Scientist: The target is an OLD protein-like TOPRIM domain-containing protein from Actinomycetes, possibly just one domain of it, and the binder is a nanobody.

Target sequence: MTDDGDARALILVEGISDRIALRTTAAARGRDLDADRVRIEPIGGAHAIGRYLRDLGPAAARLRVVGLCDRQEQWTFRAHLPADRYFVCDRDLEEELIRAVGVACVEELFAAERDLDRFHLFRSQPAWRGRPIEAQMHRFVRSSSRRNLRYAHLLAAAAARRDTRPGPLAALLDAV

Starting nanobody: EVQLVESGGGLVQAGGSLRLSCVASGITVSTSILAWYRQPPGNERDWVATIINSVTLYADSVKGRFTVSRDNAKNTLYLQMNSLEPEDTATYYCWDFSSLIWGQGTLVTVSS

This is the structural model for those sequences.
């Protein structure tokens, strides 16, 4: 069950990387979501939203509930949330962030993290050779839990520094 | 030239506490985006904590146990680690986001 009885808003996201990216983006604006009593709950996908809201019970009526989903999930979010309470990424938040900062910035981050050689080895694999570099980068940053969480923070901070935050992310934060 | 020097690592029993320091030169700690990362033996680096515009962010695995703070007069970033677990064993690195400079790291070993 949820244990945050003093929250005023709840953001439903797919995974922990989304929570990190949202908190990082808010912090770059000087906003501390915890101090603002905004809770972010990774629910694993749209299939879980109905059960999650039922488990909240009457508490759900006292919260401002918003969601972040991809295009394929938006019909399921629409079944549970008003249109102005869910925000849609084309594929996922990692793709939005990579597009927002650009390939050169991502390569710079890989170099600084000592991941650039690993990335070049990865992209040379038969399954990935010849795909657009953005798709290769997207898969690479998601290829382990540690990497995924690390790059959620790095990409969100880089987007914020460049003032290129993804539209769905900015709109979601404005709604809470 | 940006330099970050970590210190304060050592051997500590599970449940214990340790404070890490990161002394910076070439940047101003009070206005920088600074982070702590750690690299467990045989693994990739993990994000631990970041300070941005006086907001502190923590990875789920350390939230409630670790605290980031700054001493602006000493141009130093701190990581206070409480309730340490063997899984916290790693080399801890200070990171400056703007310069993309890492420190050389300080080893923390948590014995069970």
């Amino acid at each position: 069950m949820t244990d945050d009885g003093d929250a005023r808003a709840l953001i439903l996201v797919e995974g922990i990387s989304d929570r990190i990216a949202l908190r990082t983006t808010a912090a770059a604006r000087g906003r501390d979501l915890d101090a603002d009593r905004v809770r972010i709950e990774p629910i694993g996908g749209a299939h879980a939203i109905g059960r999650y809201l039922r488990d909240l019970g009457p508490a759900a009526a006292r919260l401002r509930v918003v969601g972040l989903c991809d295009r394929q999930e938006q019909w399921t979010f629409r079944a549970h949330l008003p249109a102005d309470r869910y925000f849609v990424c084309d594929r996922d938040l990692e793709e939005e962030l990579i597009r927002a900062v650009g390939v050169a910035c991502v390569e710079e981050l890989f170099a600084a993290e000592r991941d650039l050689d690993r990335f070049h080895l990865f992209r040379s694999q038969p399954a990935w050779r010849g795909r657009p570099i953005e798709a290769q980068m997207h898969r690479f940053v998601r290829s382990s839990s540690r990497r995924n969480l690390r790059y959620a923070h790095l990409l969100a901070a880089a987007a914020a520094r460049r003032d290129t935050r993804p539209g769905p992310l900015a709109a979601l934060l404005d709604a809470v | 030239e940006v330099q970050l020097v970590e210190s304060g690592g050592g051997l500590v029993q599970a449940g214990g506490s340790l404070r890490l320091s990161c002394v910076a030169s070439g940047i101003t700690v009070s206005t920088s985006i600074l982070a702590w990362y750690r690299q467990p033996p045989g693994n990739e680096r993990d994000w631990v904590a970041t300070i941005i515009n006086s907001v502190t962010l923590y990875a789920d695995s350390v939230k409630g146990r670790f605290t980031v703070s700054r001493d602006n007069a000493k141009n130093t970033l701190y990581l206070q680690m409480n309730s340490l677990e063997p899984e916290d064993t790693a080399t801890y690195y200070c990171w400056d986001f703007s310069s993309l400079i890492w420190g050389q790291g300080t080893l923390v070993t948590v014995s069970s």

Where do they meet?

Colleague: On a mostly helical surface, where target alanines such as Ala27 and Ala157, along with His153 and Leu154, lie among many arginines. The nanobody starts out using CDR2, CDR3 and its framework. Numbering is sequential along each chain, not by an antibody scheme. Every structure and outcome here is computed, and none is measured.

Scientist: Binder Leu57 in CDR2 rests against target Arg23, Thr24 and Ala27. What does p.Leu57Met do?

Colleague: Predicted affinity decreases sharply from the start. Methionine reaches the same residues, so its contacts don't explain the drop, though a more flexible chain may cost more to hold in place.

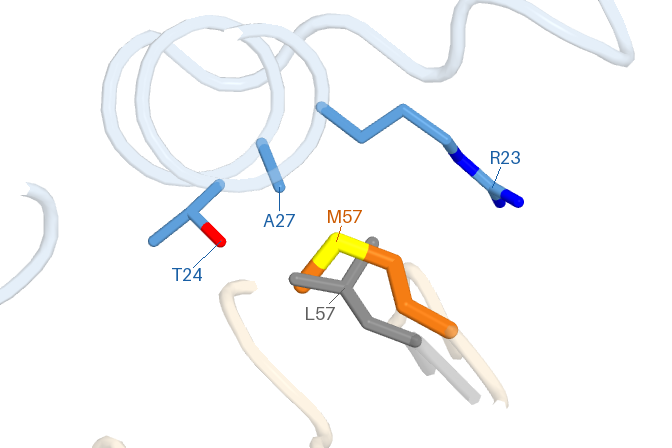
The p.Leu57Met site with target Arg23, Thr24 and Ala27; close-ups show the old side chain in gray, the new in orange and target residues in blue. Here and below, any dashes link polar atoms that lie close in one sampled model; the discussion ignores those that don't recur across predictions.

Scientist: Thr50 in CDR2 touches target His153 and hydrogen-bonds to it. What about p.Thr50Phe?

Colleague: That mutant ranks far below the start and has no reliable pose. The ring removes the hydroxyl and is probably too bulky here.

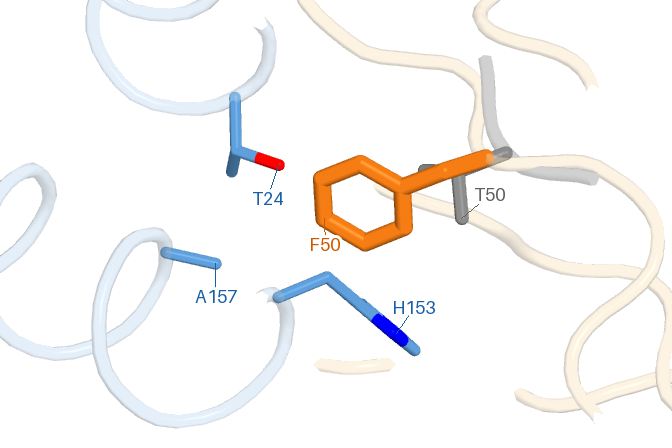
The p.Thr50Phe site with target Thr24, His153 and Ala157.

Scientist: In CDR3, Phe97 lies against target Leu154, Ala157, Ala158 and Arg161. How does p.Phe97Leu fare?

Colleague: It ranks higher and becomes the best design so far. Leucine only grazes target His153, Leu154, Ala157 and Arg161, while binder Trp95 gains contact with target Glu113. The smaller side chain may let the loop settle differently, but the contacts give no clear reason.

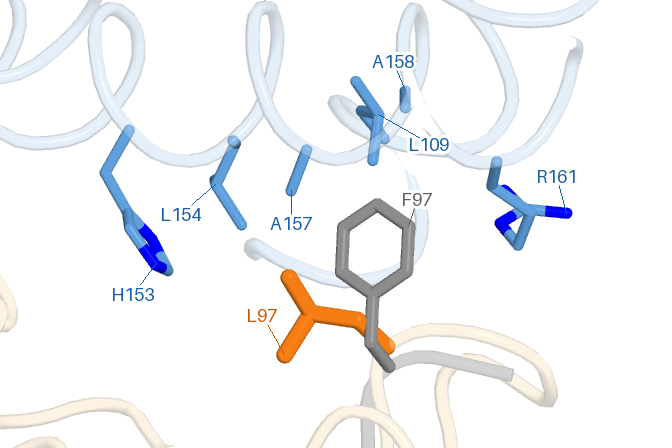
The p.Phe97Leu replacement among target Leu109, His153, Leu154, Ala157, Ala158 and Arg161.

Scientist: On that design, what does p.Thr50Ser do, given threonine's hydrogen bond to target His153?

Colleague: Predicted affinity increases, and Ser50 is carried forward with Leu97. Serine keeps both the bond and the contact while shedding a methyl group. Together with the phenylalanine result, this suggests a tight spot suited to a small hydroxyl-bearing residue.

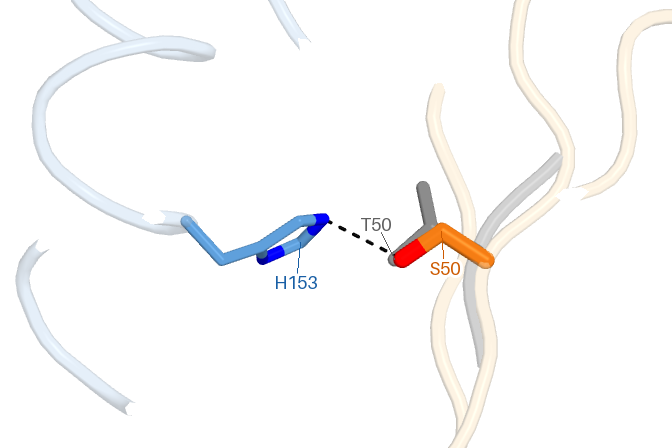
The p.Thr50Ser replacement beside target His153.

Scientist: Val55 in CDR2 touches target Ala27 and Asp32. What happens with p.Val55Phe?

Colleague: It is a much poorer predicted binder than the best design so far. The ring adds target Gly30 and Arg31 to its contacts, but binder Trp47 loses a hydrogen bond to target His153, and binder Lys63 a salt bridge to target Asp34. Those framework losses may outweigh the local gain.

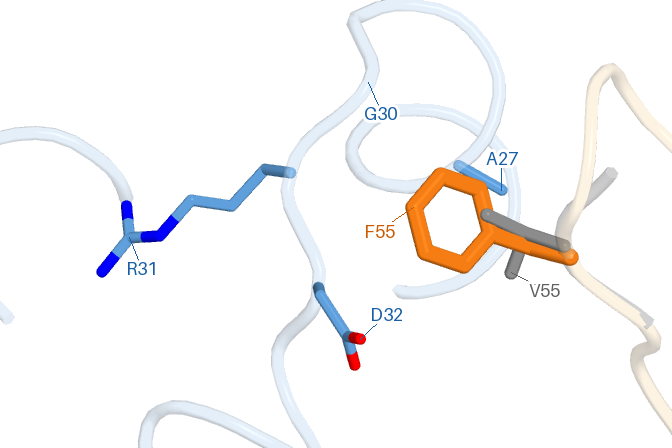
The p.Val55Phe site with target Ala27, Gly30, Arg31 and Asp32.

Scientist: Asn53 in CDR2 hydrogen-bonds to the backbone of target Ala28. And p.Asn53Arg?

Colleague: The ranking is essentially unchanged, so Asn53 stays. Arginine merely brushes target Ala27 through Gly30, and the contacts don't show why losing the bond costs so little.

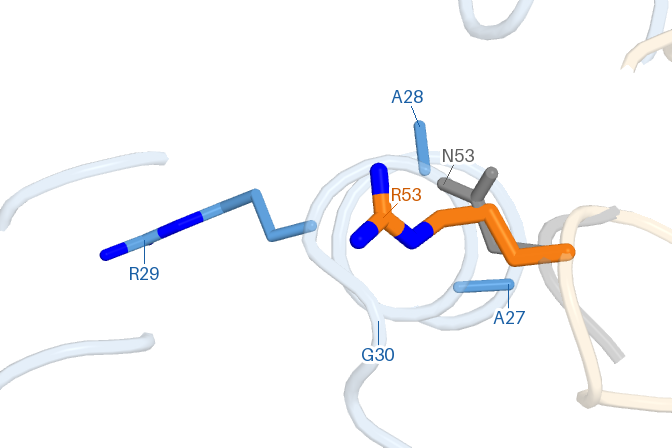
The p.Asn53Arg replacement near target Ala27, Ala28, Arg29 and Gly30.

Scientist: Consider p.Val55Phe/p.Leu57Phe/p.Leu97Phe/p.Ser98Asp. In CDR2, Val55 meets target Ala27 and Asp32, and Leu57 meets Arg23, Thr24 and Ala27. In CDR3, Leu97 now rests on target Ala157 and Arg161, and Ser98 grazes Arg161.

Colleague: This is a better predicted binder, and all four replacements are carried forward. Phe55 covers target Ala27 and Gly30 through Asp32, and Phe57 adds target His153 to leucine's contacts. Phe97 lies against target Leu109, Leu154, Ala157 and Ala158. Asp98 forms a salt bridge with target Arg161, and both CDR3 residues make backbone hydrogen bonds with target Arg162.

The pose also shifts: framework Tyr37 leaves target Arg150, His153 and Leu154 for Ala112 and Glu113. Phe55 and Phe97 each rank lower in the earlier single comparisons, so their value probably depends on their neighbors and the pose. No replacement can take the credit from this mutant alone.

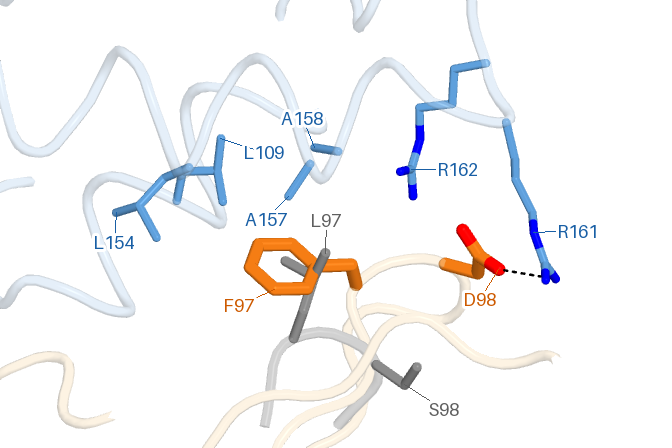
The p.Leu97Phe/p.Ser98Asp replacements with target Leu109, Leu154, Ala157, Ala158, Arg161 and Arg162.

Scientist: What about p.Thr31Leu/p.Ile33Val/p.Ser50Tyr/p.Ile52Asp? In CDR1, Thr31 makes a backbone hydrogen bond with target Arg161, which Ile33 also touches. In CDR2, Ser50 bonds to target His153, and Ile52 covers target Ala27 and Ala28.

Colleague: It ranks far lower, and no dependable pose emerges. Tyrosine may crowd position 50 as phenylalanine seems to, and aspartate would put a charge against nonpolar alanines, but the effects can't be separated.

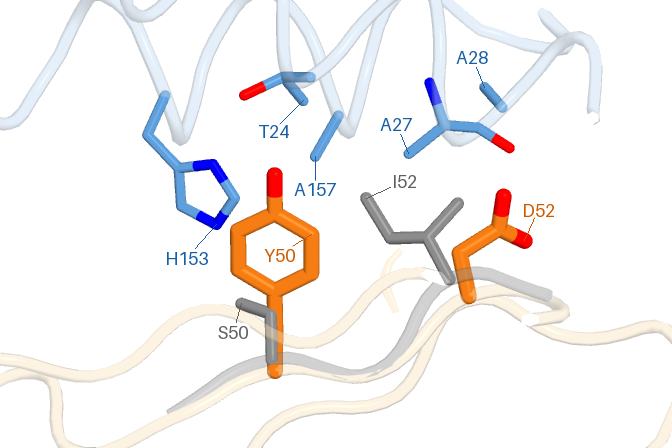
The p.Ile52Asp/p.Ser50Tyr replacements laid onto the earlier design's pose, with target Thr24, Ala27, Ala28, His153 and Ala157.

Scientist: Take p.Ile33Gly/p.Phe55Asn/p.Phe57Tyr/p.Leu100Ile. Binder Ile33 touches target Arg161, both phenylalanines meet target Ala27 and its surroundings, and Leu100 in CDR3 contacts target Cys105 and Glu108.

Colleague: Predicted affinity decreases greatly, and the binder's placement is uncertain. Glycine and asparagine both remove nonpolar surface, a plausible cause, though the added hydroxyl at 57 or altered branching at 100 could contribute.

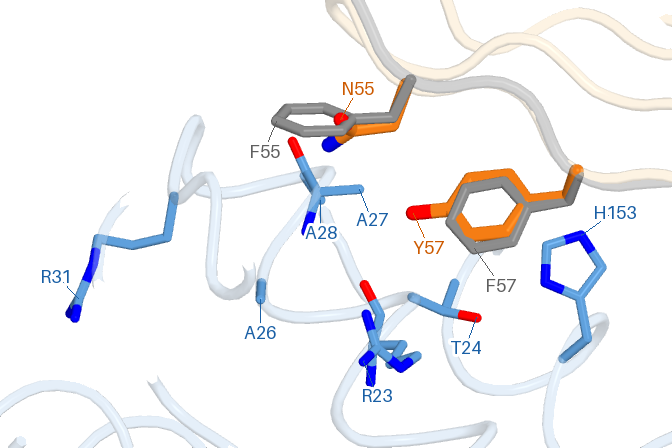
The p.Phe57Tyr/p.Phe55Asn replacements overlaid on the earlier pose, with target Arg23, Thr24, Ala26, Ala27, Ala28, Arg31 and His153.

Scientist: Binder Phe57 spans target Arg23, Thr24, Ala27 and His153. What does p.Phe57Leu do alone?

Colleague: The mutant ranks far below the best design so far. Leucine keeps only the His153 contact. This isolates Phe57 as important in this design, probably because its ring bridges two helical stretches of the target.

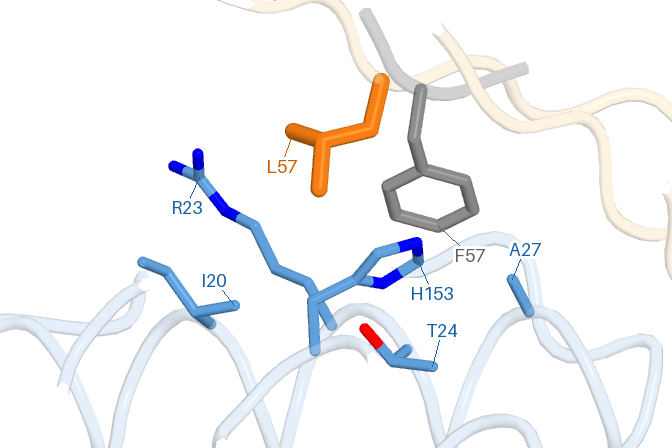
The p.Phe57Leu site with target Ile20, Arg23, Thr24, Ala27 and His153.

Scientist: And p.Ile33Phe/p.Phe55Leu/p.Phe97Tyr/p.Asp98Glu? Binder Ile33 and Asp98 engage target Arg161, Phe55 covers the target's Gly30 loop, and Phe97 sits on the patch around target Leu154.

Colleague: That gives a far poorer predicted binder, without a trustworthy pose. Tyrosine's hydroxyl may suit the nonpolar patch badly, but any of the four could be responsible.

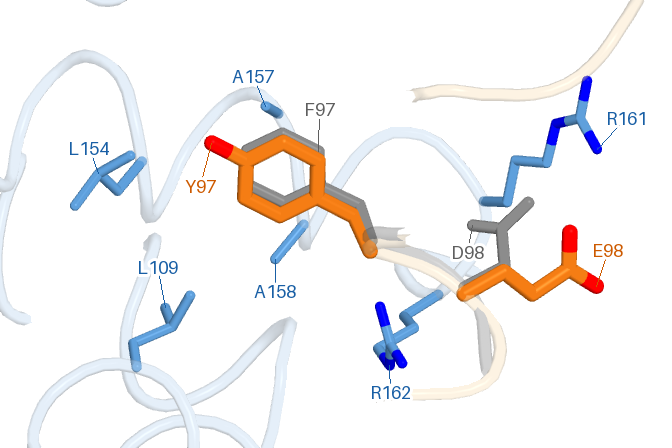
The p.Phe97Tyr/p.Asp98Glu replacements overlaid on the earlier pose, with target Leu109, Leu154, Ala157, Ala158, Arg161 and Arg162.

Scientist: What about p.Asp98Glu by itself? The aspartate has a salt bridge to target Arg161 and a backbone hydrogen bond with Arg162.

Colleague: Predicted affinity decreases steeply, and the pose is again unresolved. The charge is the same, so the extra methylene probably upsets the geometry. This replacement could be enough to account for the previous mutant's result.

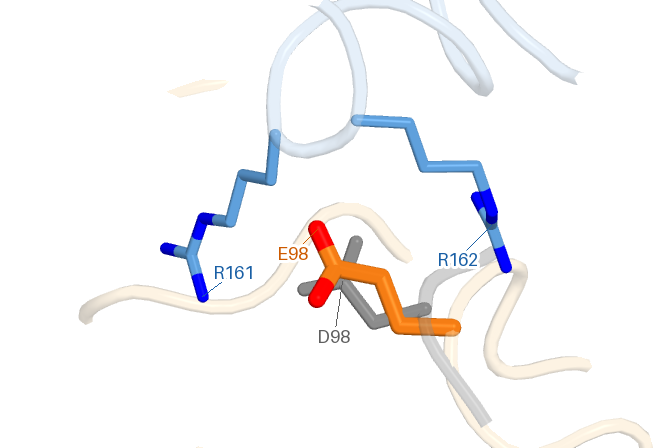
The p.Asp98Glu replacement overlaid on the earlier pose, beside target Arg161 and Arg162.

Scientist: Ser32 in CDR1 only skims target Arg161. How does p.Ser32Ala fare?

Colleague: It ranks about level, so Ser32 stays. Alanine touches Arg161 just as lightly, and binder Phe97 loses contact with target Leu109. The serine hydroxyl seems to contribute little.

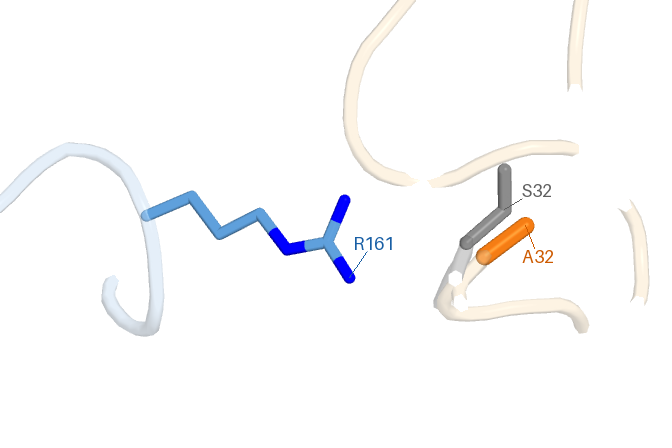
The p.Ser32Ala replacement beside target Arg161.

Scientist: Consider p.Ile33Asp/p.Phe55Trp/p.Phe57Leu/p.Leu100Asp. Binder Ile33 leans on target Arg161, the phenylalanines share target Ala27, and Leu100 meets target Cys105 and Glu108.

Colleague: This mutant ranks much lower and can't be placed reliably. It includes Leu57, already costly alone, and Asp100 might be repelled by target Glu108. The roles of Asp33 and Trp55 remain unclear.

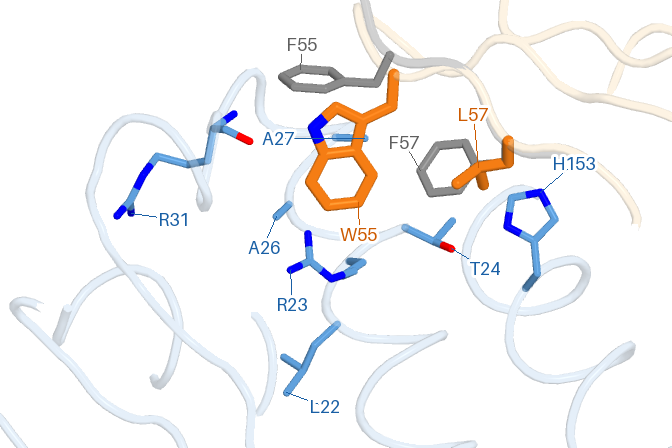
The p.Phe55Trp/p.Phe57Leu replacements overlaid on the earlier pose, with target Leu22, Arg23, Thr24, Ala26, Ala27, Arg31 and His153.

Scientist: What of p.Ser32Asp/p.Ser50Ala/p.Ile52Thr/p.Phe55Asn? Binder Ser32 grazes target Arg161, Ser50 bonds to target His153, and Ile52 and Phe55 both touch target Ala27.

Colleague: It is a much poorer predicted binder with no settled pose. Alanine can't make serine's side-chain hydrogen bond, and positions 52 and 55 become smaller and more polar. Either kind of loss may matter.

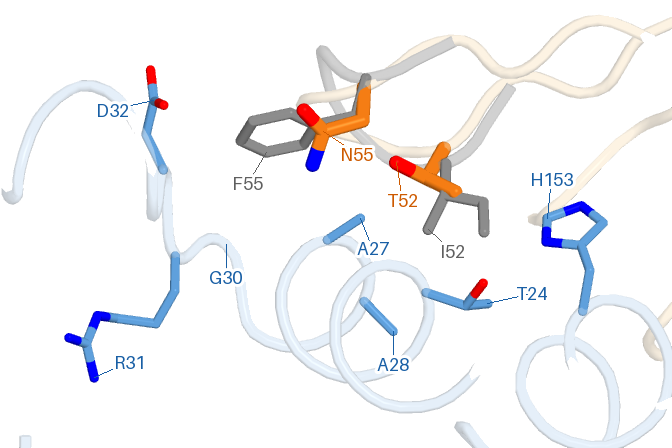
The p.Phe55Asn/p.Ile52Thr replacements overlaid on the earlier pose, with target Thr24, Ala27, Ala28, Gly30, Arg31, Asp32 and His153.

Scientist: Binder Asn53 now hydrogen-bonds to the backbone of target Ala27 and Ala28. What does p.Asn53Tyr do?

Colleague: Predicted affinity decreases by a wide margin, leaving the pose uncertain. Arginine is tolerated in an earlier design, so size alone is an unlikely explanation. A rigid ring may fit less easily, or asparagine's bonds may matter more after the shift.

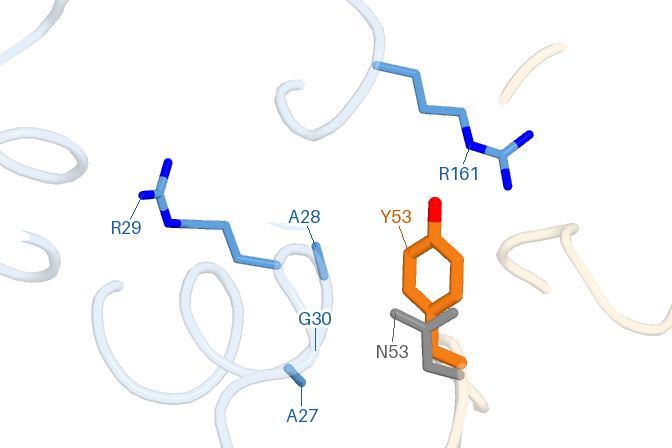
The p.Asn53Tyr replacement overlaid on the earlier pose, with target Ala27, Ala28, Arg29, Gly30 and Arg161.

Scientist: Which design ranks highest overall?

Colleague: The one carrying p.Thr50Ser/p.Val55Phe/p.Leu57Phe/p.Ser98Asp, with position 97 back at its original phenylalanine. It ranks far higher than the start, and its interface is predicted with confidence.

Its sequence: EVQLVESGGGLVQAGGSLRLSCVASGITVSTSILAWYRQPPGNERDWVASIINSFTFYADSVKGRFTVSRDNAKNTLYLQMNSLEPEDTATYYCWDFDSLIWGQGTLVTVSS

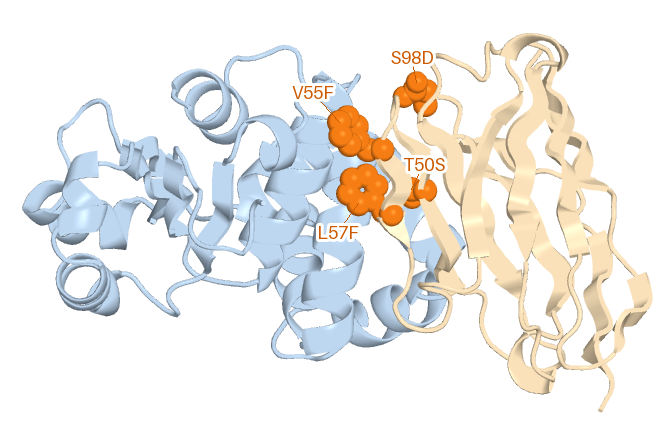
The whole final complex, with the target pale blue, the binder pale orange and side chains that differ from the start as orange spheres.

Scientist: So what does this target want from a binder?

Colleague: The predictions most clearly favor a small hydroxyl-bearing residue at binder position 50 facing target His153, phenylalanine at 57 reaching from that histidine to the Ala27 helix, and aspartate rather than glutamate at 98 against target Arg161.

They also favor a design with nonpolar Ile52 and Phe55 around target Ala27, Asn53 bonding to the nearby backbone, and Phe97 on the target's Leu154 patch, although those two rings appear to depend on context. Binder Ile33 and Leu100 add contacts, as do framework Tyr37 and Trp47, while Glu44 and Asp46 pair with target arginines, but none of these is varied alone.

The predictions argue against aromatic rings at 50 or 53, a longer acid at 98, and methionine or a return to leucine at 57. Less certainly, because the evidence comes from combined replacements, they disfavor polar or charged residues in place of the nonpolar ones at 33, 52, 55 and 100.